# A nanobody against a TonB C-terminal domain-containing protein

The surface this nanobody covers is a helical face bordered by loops, mixing aromatic side chains, exposed glycines and charged residues. It belongs to a TonB C-terminal domain-containing protein from Pseudomonadota. All structures and binding changes described here come from computation, not measurement.

Target sequence: MILALLLQTAMPPMPAWDMMPPLRLREERHVSAESSQFVAGEYAQGHCARPGAMPHLSLDVALLIDHDGTVAASVPRAIDCPTVEQFAAGLATGWARGNLARRARRIGWYRLRLDFDWTG

Starting nanobody: QVQLVESGGGLVQTGGSLRLSCAASGRTSDIFNVGWFRQAPGKEREFVSSIFIEIGAPFYANSVKGRFTISRDNAKNTVYLQMNSLKAEDTAVYYCAAGTTTSSDGDPFGGYDYWGQGTQVTVSS

Predicted structure:
């Protein structure tokens, strides 16, 4: 009875970004050209508060991996650009879903880096 | 194998509302994102809206922001597009599309693998 109420506890706190191990994927994923063009468009349209001078962006997403290898939470690194942050969180979640290496199946927070590049 | 069926299209007056549905069947657990696209006669197909199914994060074309709302009901394997304040320029065939984790890098603006047959939306003055 009381155990059922305790099963709804909050997520464990996210550690500092540099303390999170990288998430190891079974199959590597890469940001598509279309995804990089979306990011470029958000900067070009002024939807991000600080337009980048460089034609690239590296953005970390923190993923909380549960005991079944399920992505229980995703938290994009804040870069003052909510649309790109949410986009990165969605991509990272999809990359991890059903795609974890054996070592990455331990419960905890992991980071996954997305590299957007629109040189052209 | 994923099958998508759109419904809810029709004829409405300017300023009216419609709600489109996209029902998914087959290997729906593989669906990563769902998008709505539209095509008017003689024009290129254009992005309308999309949603990441897992996190529920929506995205909209600038022409529909504030008027259209995308949502999902994962228990029913259905995505909805609520279209309010309809204008004549919204007249088009609306297509539902799905991307899967096995065939794309999850781009919500393109690279969709499965497409529905479309539903006609006509906005008259």
């Amino acid at each position: 009875m009381i155990l059922a109420l305790l099963l709804q506890t909050a997520m464990p706190p996210m550690p500092a970004w540099d303390m999170m191990p990288p998430l190891r994927l079974r199959e590597e994923r890469h940001v598509s050209a279309e995804s990089s063009q979306f990011v470029a468009g958000e900067y070009a349209q002024g939807h991000c508060a600080r337009p980048g001078a460089m034609p690239h962006l590296s953005l970390d997403v923190a993923l909380l991996i549960d005991h079944d290898g399920t992505v229980a939470a995703s938290v994009p690194r804040a870069i003052d650009c909510p649309t790109v942050e949410q986009f990165a969180a969605g991509l990272a979640t999809g990359w991890a879903r059903g795609n974890l290496a054996r070592r990455a199946r331990r419960i905890g927070w992991y980071r996954l880096r997305l590299d957007f590049d629109w040189t052209g | 194998q994923v099958q998508l069926v759109e419904s809810g299209g029709g004829l409405v007056q300017t300023g009216g509302s419609l709600r489109l549905s996209c029902a998914a069947s087959g290997r729906t657990s593989d669906i990563f994102n769902v998008g709505w696209f539209r095509q008017a006669p003689g024009k290129e197909r254009e992005f309308v809206s999309s949603i990441f199914i897992e996190i529920g994060a929506p995205f909209y074309a600038n022409s529909v922001k504030g008027r259209f709302t995308i949502s999902r009901d994962n228990a029913k394997n259905t995505v909805y597009l609520q279209m309010n304040s309809l204008k004549a320029e919204d007249t088009a065939v609306y297509y539902c599309a799905a991307g899967t984790t096995t065939s794309s890098d999850g781009d919500p603006f393109g690279g969709y693998d499965y497409w529905g047959q479309g539903t006609q939306v006509t906005v008259s003055s």

Numbering runs sequentially along each chain rather than following an antibody scheme. Swaps are always in the binder. Each step is built on and compared with the current lead, initially the starting nanobody, and its swaps carry forward only if it takes the lead.

## The helical face

Q: Binder D30 in CDR1 grazes target R97, and F59 in CDR2 rests on target F87. What do D30M and F59W do?

A: Predicted affinity decreases sharply, and the complex cannot be modelled reliably. Tryptophan may crowd target F87, or removing an acid near the arginine may be costly.

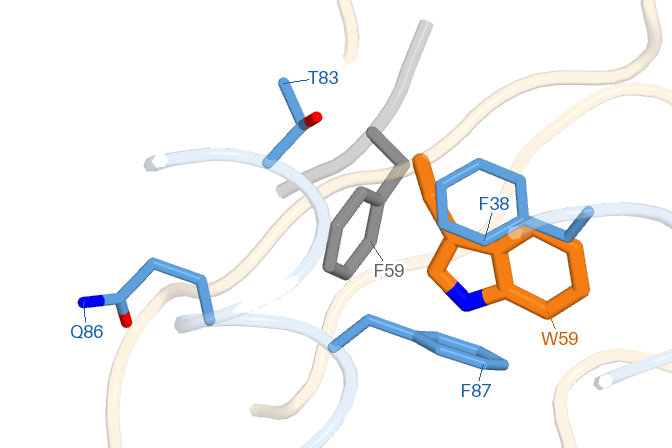
F59W beside target F38, T83, Q86 and F87, with the old side chain gray, the new one orange and target residues blue. Here and below, any dashes link polar atoms that lie close in one sampled model; the text goes by what most predictions agree on, which may be fewer bonds.

Q: Binder F32 in CDR1 covers target G90 and G94, while T101 in CDR3 makes a backbone hydrogen bond to target R29. How do F32I and T101V fare?

A: Predicted binding is improved, making this the current lead. I32 touches target G94, while V101 keeps the hydrogen bond and adds contact with target R97. Isoleucine may fit the helix better, and valine may suit the arginine's hydrocarbon stem.

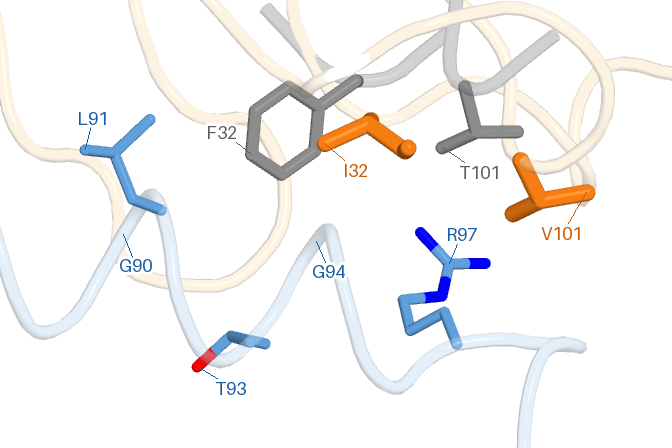
F32I and T101V near target G90, G94 and R97.

Q: Binder A57 in CDR2 touches target Q86. What happens with A57M?

A: This single swap is predicted to boost binding greatly and joins the current lead. M57 spans target T83, Q86 and F87, although binder I55 loses contact with target A89. The long, flexible side chain probably buries surface that alanine cannot reach.

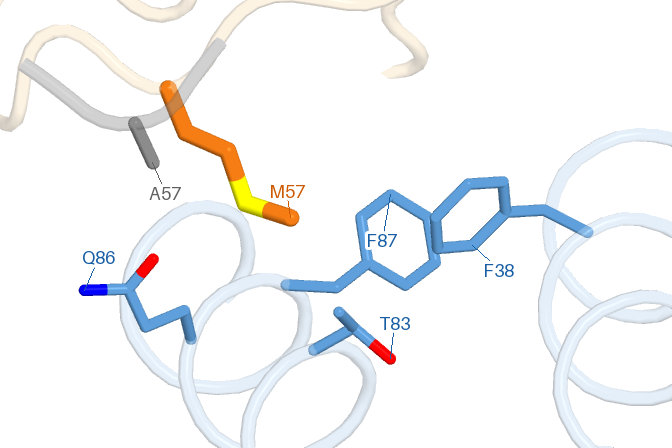
A57M beside target T83, Q86 and F87.

Q: Binder M57 lies across target T83, Q86 and F87, and F109 in CDR3 sits against target E34, S35, F38 and F87. What follows from M57P and F109R?

A: The variant is expected to be a much weaker binder, and its placement is uncertain. Proline shortens the reach and constrains the backbone, while arginine puts charge against aromatic rings. Either could be responsible.

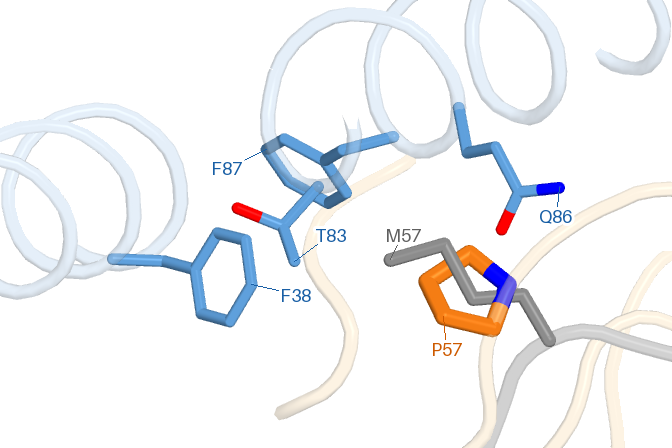
M57P, overlaid on the earlier design's pose, near target T83, Q86 and F87.

## CDR3 and the neighboring contacts

Q: Binder D107 in CDR3 touches and hydrogen-bonds to target S32, near the like-charged target E34. Binder F109 contacts target E34, S35, F38 and F87. What about D107L with F109Y?

A: Predicted affinity is far lower. The binder sits differently, with L107 making no lasting contact and Y109 moving to target G90. Leucine may suit the polar site poorly, or tyrosine's hydroxyl may disturb the aromatic cluster.

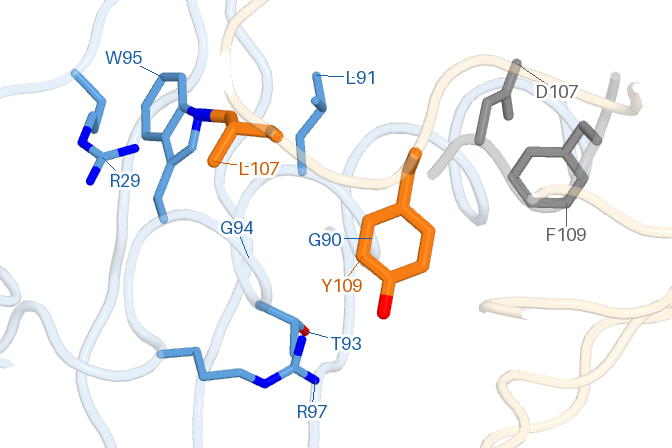
F109Y and D107L, with the old binder overlaid on the variant's pose, near target G90, L91 and W95.

Q: Binder I55 in CDR2 brushes target Q86 and G90, and D107 hydrogen-bonds to target S32. What do I55V and D107E bring?

A: Predicted binding is reduced. V55 settles on target G90, E107 hydrogen-bonds to target S32 and S35, and binder M57 reaches target F38. However, binder V101 loses its backbone bond to target R29. The longer acid may displace CDR3 while retaining the repulsion from target E34.

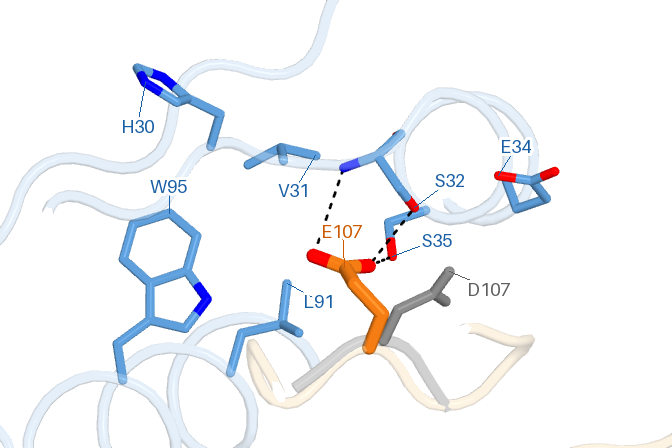
D107E beside target S32, E34 and S35.

Q: Binder I32 touches target G94 and R97, and D105 in CDR3 makes a backbone hydrogen bond to target W95. How does the design respond to I32F and D105T?

A: Predicted affinity decreases. F32 adds contact with target T93, but T105 only skims target R29 and W95. Binder I31 and V101 lose their backbone bonds to target R97 and R29, and binder F52 leaves target L91. The ring may push neighboring loops out of position.

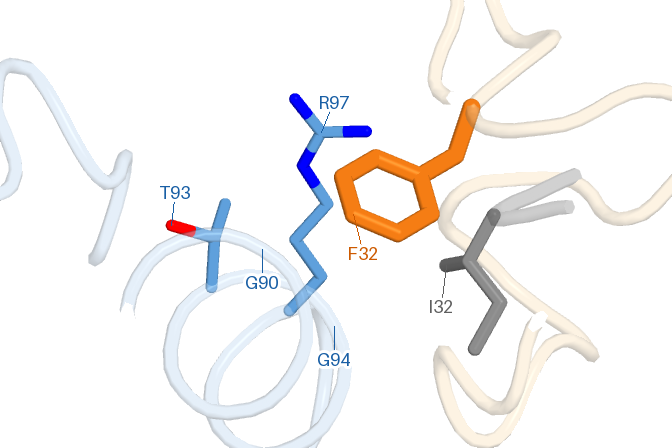
I32F near target T93, G94 and R97.

## The hydrophobic contacts and their edges

Q: Binder I32 meets target G94 and R97, while M57 covers target T83, Q86 and F87. What is the effect of I32F and M57L?

A: The pair is predicted to diminish binding severely, and no dependable arrangement emerges. Branched leucine may lack methionine's reach, though the ring at binder position 32 could also contribute.

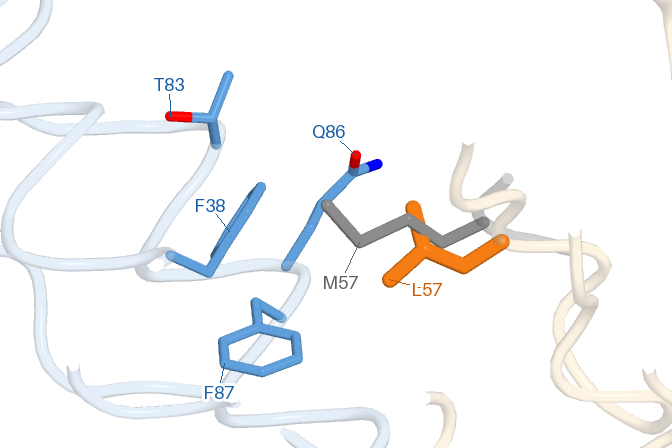
M57L near target T83, Q86 and F87.

Q: Binder I31 in CDR1 makes a backbone hydrogen bond to target R97, and F109 nestles against target E34, S35, F38 and F87. What comes of I31V and F109L?

A: Predicted affinity is much lower, with the binding geometry unresolved. Valine can offer the same backbone bond, so the missing aromatic ring is the likelier cause.

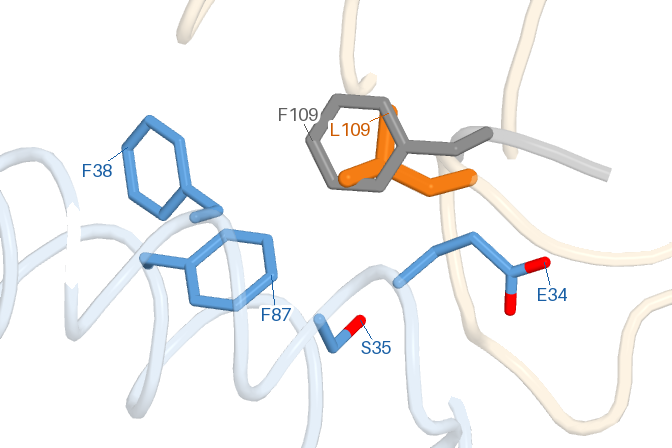
F109L beside target E34, S35, F38 and F87.

Q: With binder I31 bonded to target R97 and F109 in that same aromatic site, what do I31E and F109Y do?

A: Predicted binding is greatly reduced. E31 keeps the backbone bond, but Y109 loses target F87. Binder M57 and D105 gain contacts, yet I32 leaves target R97, E54 loses its salt bridge there, and V101 loses its bond to target R29. Either the added charge or the hydroxyl may shift the fit.

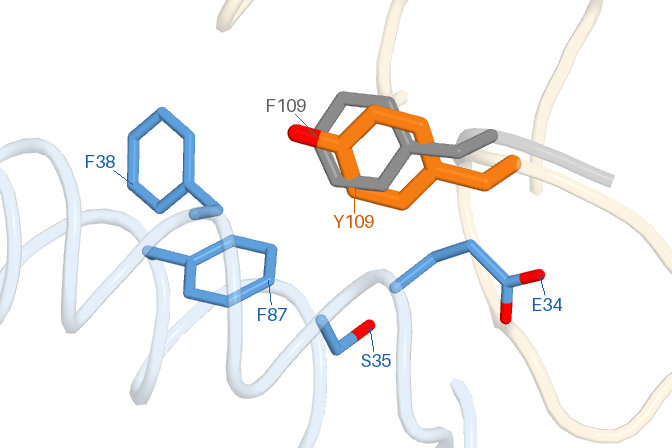
F109Y among target E34, S35, F38 and F87.

Q: Binder V101 bonds to target R29 and leans on target R97, while D107 bonds to target S32. How do V101I and D107W turn out?

A: A far weaker binder is expected, and its position cannot be trusted. Both swaps add bulk, and tryptophan in particular may overfill the space beside target S32.

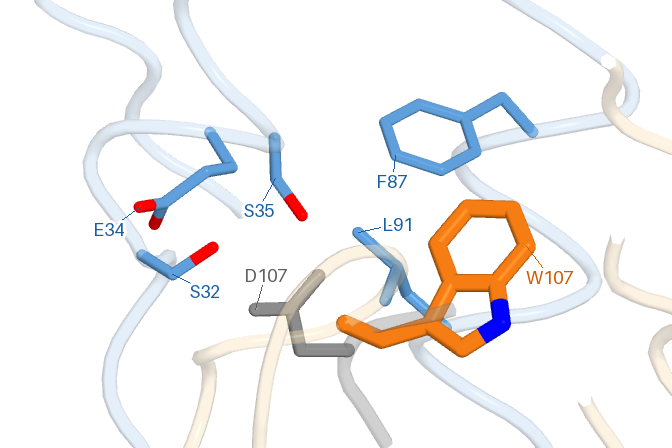
D107W, overlaid on the earlier design's pose, near target S32, E34 and S35.

Q: Binder F52 in CDR2 lies on target F87, G90 and L91, whereas T102 in CDR3 has no persistent contact. What results from F52H and T102R?

A: Predicted affinity decreases steeply, leaving no convincing complex. Polar histidine probably suits this oily patch poorly, though the arginine could also disturb CDR3.

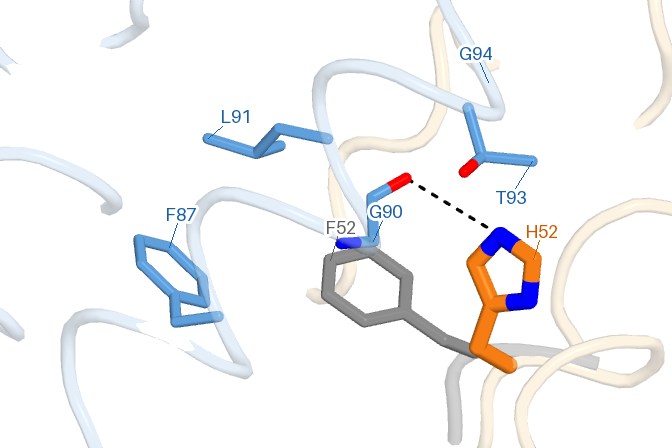
F52H near target F87, G90 and L91.

Q: Binder I32 contacts target G94 and R97, and D107 hydrogen-bonds to target S32. What happens with I32F and D107G?

A: Predicted binding is heavily reduced. F32 keeps the same partners, while G107 only grazes target S35 and L91. Binder D105 gains contact with target V31 and hydrogen bonds to target S32, but V101 slips off target R97. Glycine may loosen CDR3, or the ring may again fit poorly.

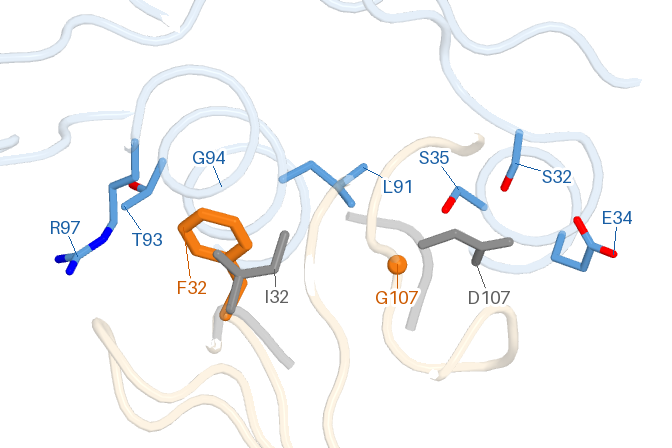
I32F and D107G near target S32, S35, G94 and R97.

Q: Binder S29 in CDR1 makes a backbone hydrogen bond to target R97, and M57 spans target T83, Q86 and F87. How do S29W and M57H compare?

A: Predicted affinity is far lower. W29 preserves the bond, but H57 touches only target Q86, and binder I32 loses target R97. Giving up methionine's broad nonpolar contact is a plausible cause.

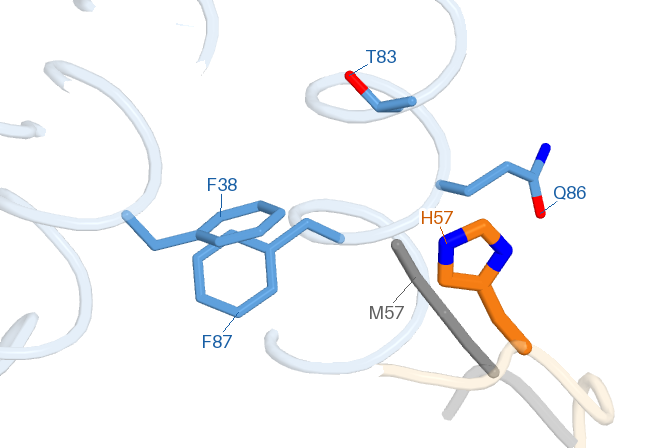
M57H beside target T83, Q86 and F87.

Q: Binder D105 makes a backbone bond to target W95, and F109 adjoins target E34, S35, F38 and F87. What do D105S and F109L yield?

A: They are predicted to diminish binding drastically, with no reliable fit to inspect. Leucine may again be a poor substitute for the ring, although serine's part is unknown.

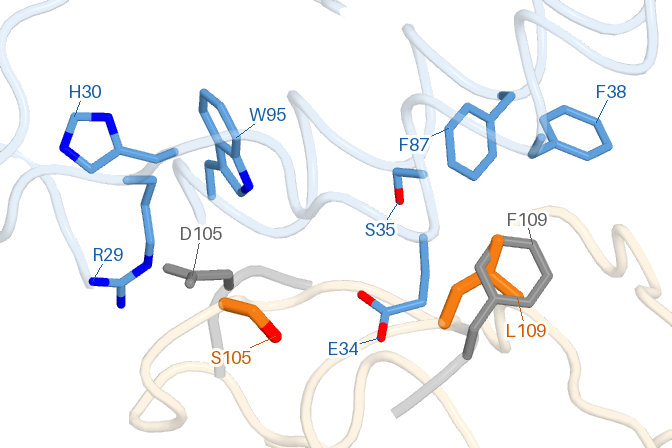
F109L and D105S near target F38, F87 and W95.

## The polar rim

Q: Binder E54 in CDR2 touches target T93 and forms a salt bridge with target R97, while T102 has no stable partner. What about E54D and T102S?

A: Predicted affinity increases, and this becomes the current lead. D54 keeps both interactions and also lies against target R97, though binder I32 loses that contact. S102 remains unengaged. The shorter acid may hold the arginine more snugly, but an indirect effect of serine is possible.

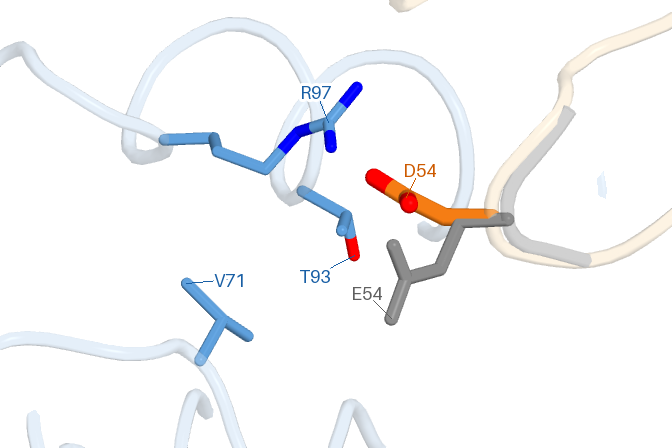
E54D beside target T93 and R97.

Q: Binder D105 makes a backbone bond to target W95, and D107 bonds to target S32 near target E34. What is the outcome of D105T and D107S?

A: The variant is expected to be a stronger binder and becomes the current lead. T105 keeps the bond and meets target H30 and S32, while S107 makes only light contacts. Binder S103 and S104 gain backbone hydrogen bonds to target R29 and H30, respectively. Removing charge near target E34 while staying small and polar may let CDR3 settle. D105T fared worse alongside I32F, so its value may depend on its partner.

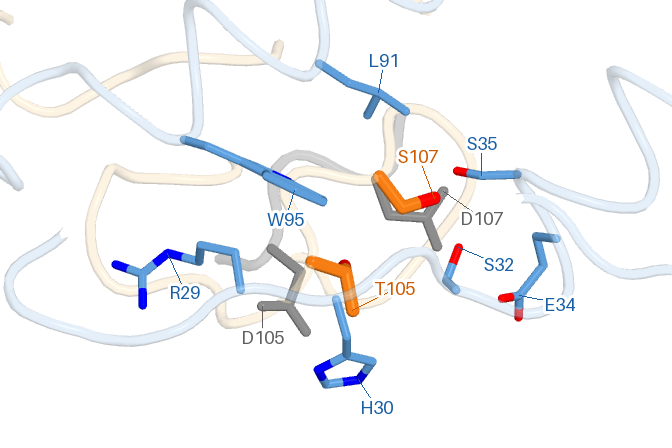
D105T and D107S near target H30, S32, E34 and W95.

## What this target wants

That last design is the best overall, with a confidently modelled interface and much higher predicted affinity than the start. It carries F32I, E54D, A57M, T101V, T102S, D105T and D107S.

Final sequence: QVQLVESGGGLVQTGGSLRLSCAASGRTSDIINVGWFRQAPGKEREFVSSIFIDIGMPFYANSVKGRFTISRDNAKNTVYLQMNSLKAEDTAVYYCAAGTVSSSTGSPFGGYDYWGQGTQVTVSS

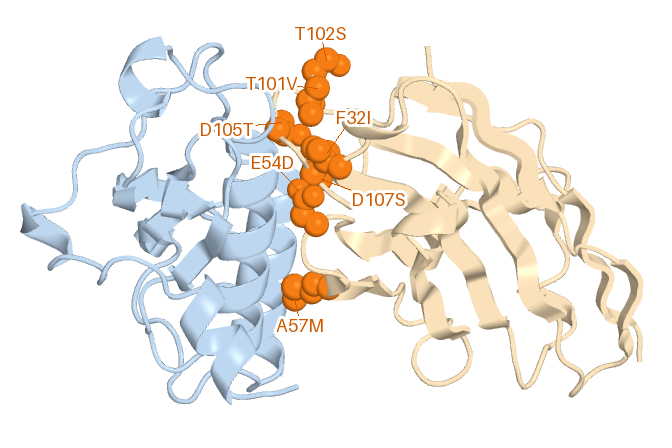
The final complex, with the target pale blue, the binder pale orange and side chains differing from the start as orange spheres.

The predictions favor a hydrophobic center around target F87: phenylalanines at binder positions 52, 59 and 109, proline at 108 and a flexible methionine at 57. Only A57M is tested alone, so other preferences rest on paired swaps.

Around that center, they favor binder I32 against target G94, with a short acid at 54 and valine at 101 beside target R97. Small, neutral, polar residues at binder positions 105 and 107 accompany backbone hydrogen bonds from CDR3 to target R29, H30 and W95.

The predictions argue against replacing binder F52, M57 or F109, restoring the ring at 32, or putting a bulky residue, glycine or a longer acid at 107. They also disfavor trading the backbone bond between binder V101 and target R29 for new contacts elsewhere.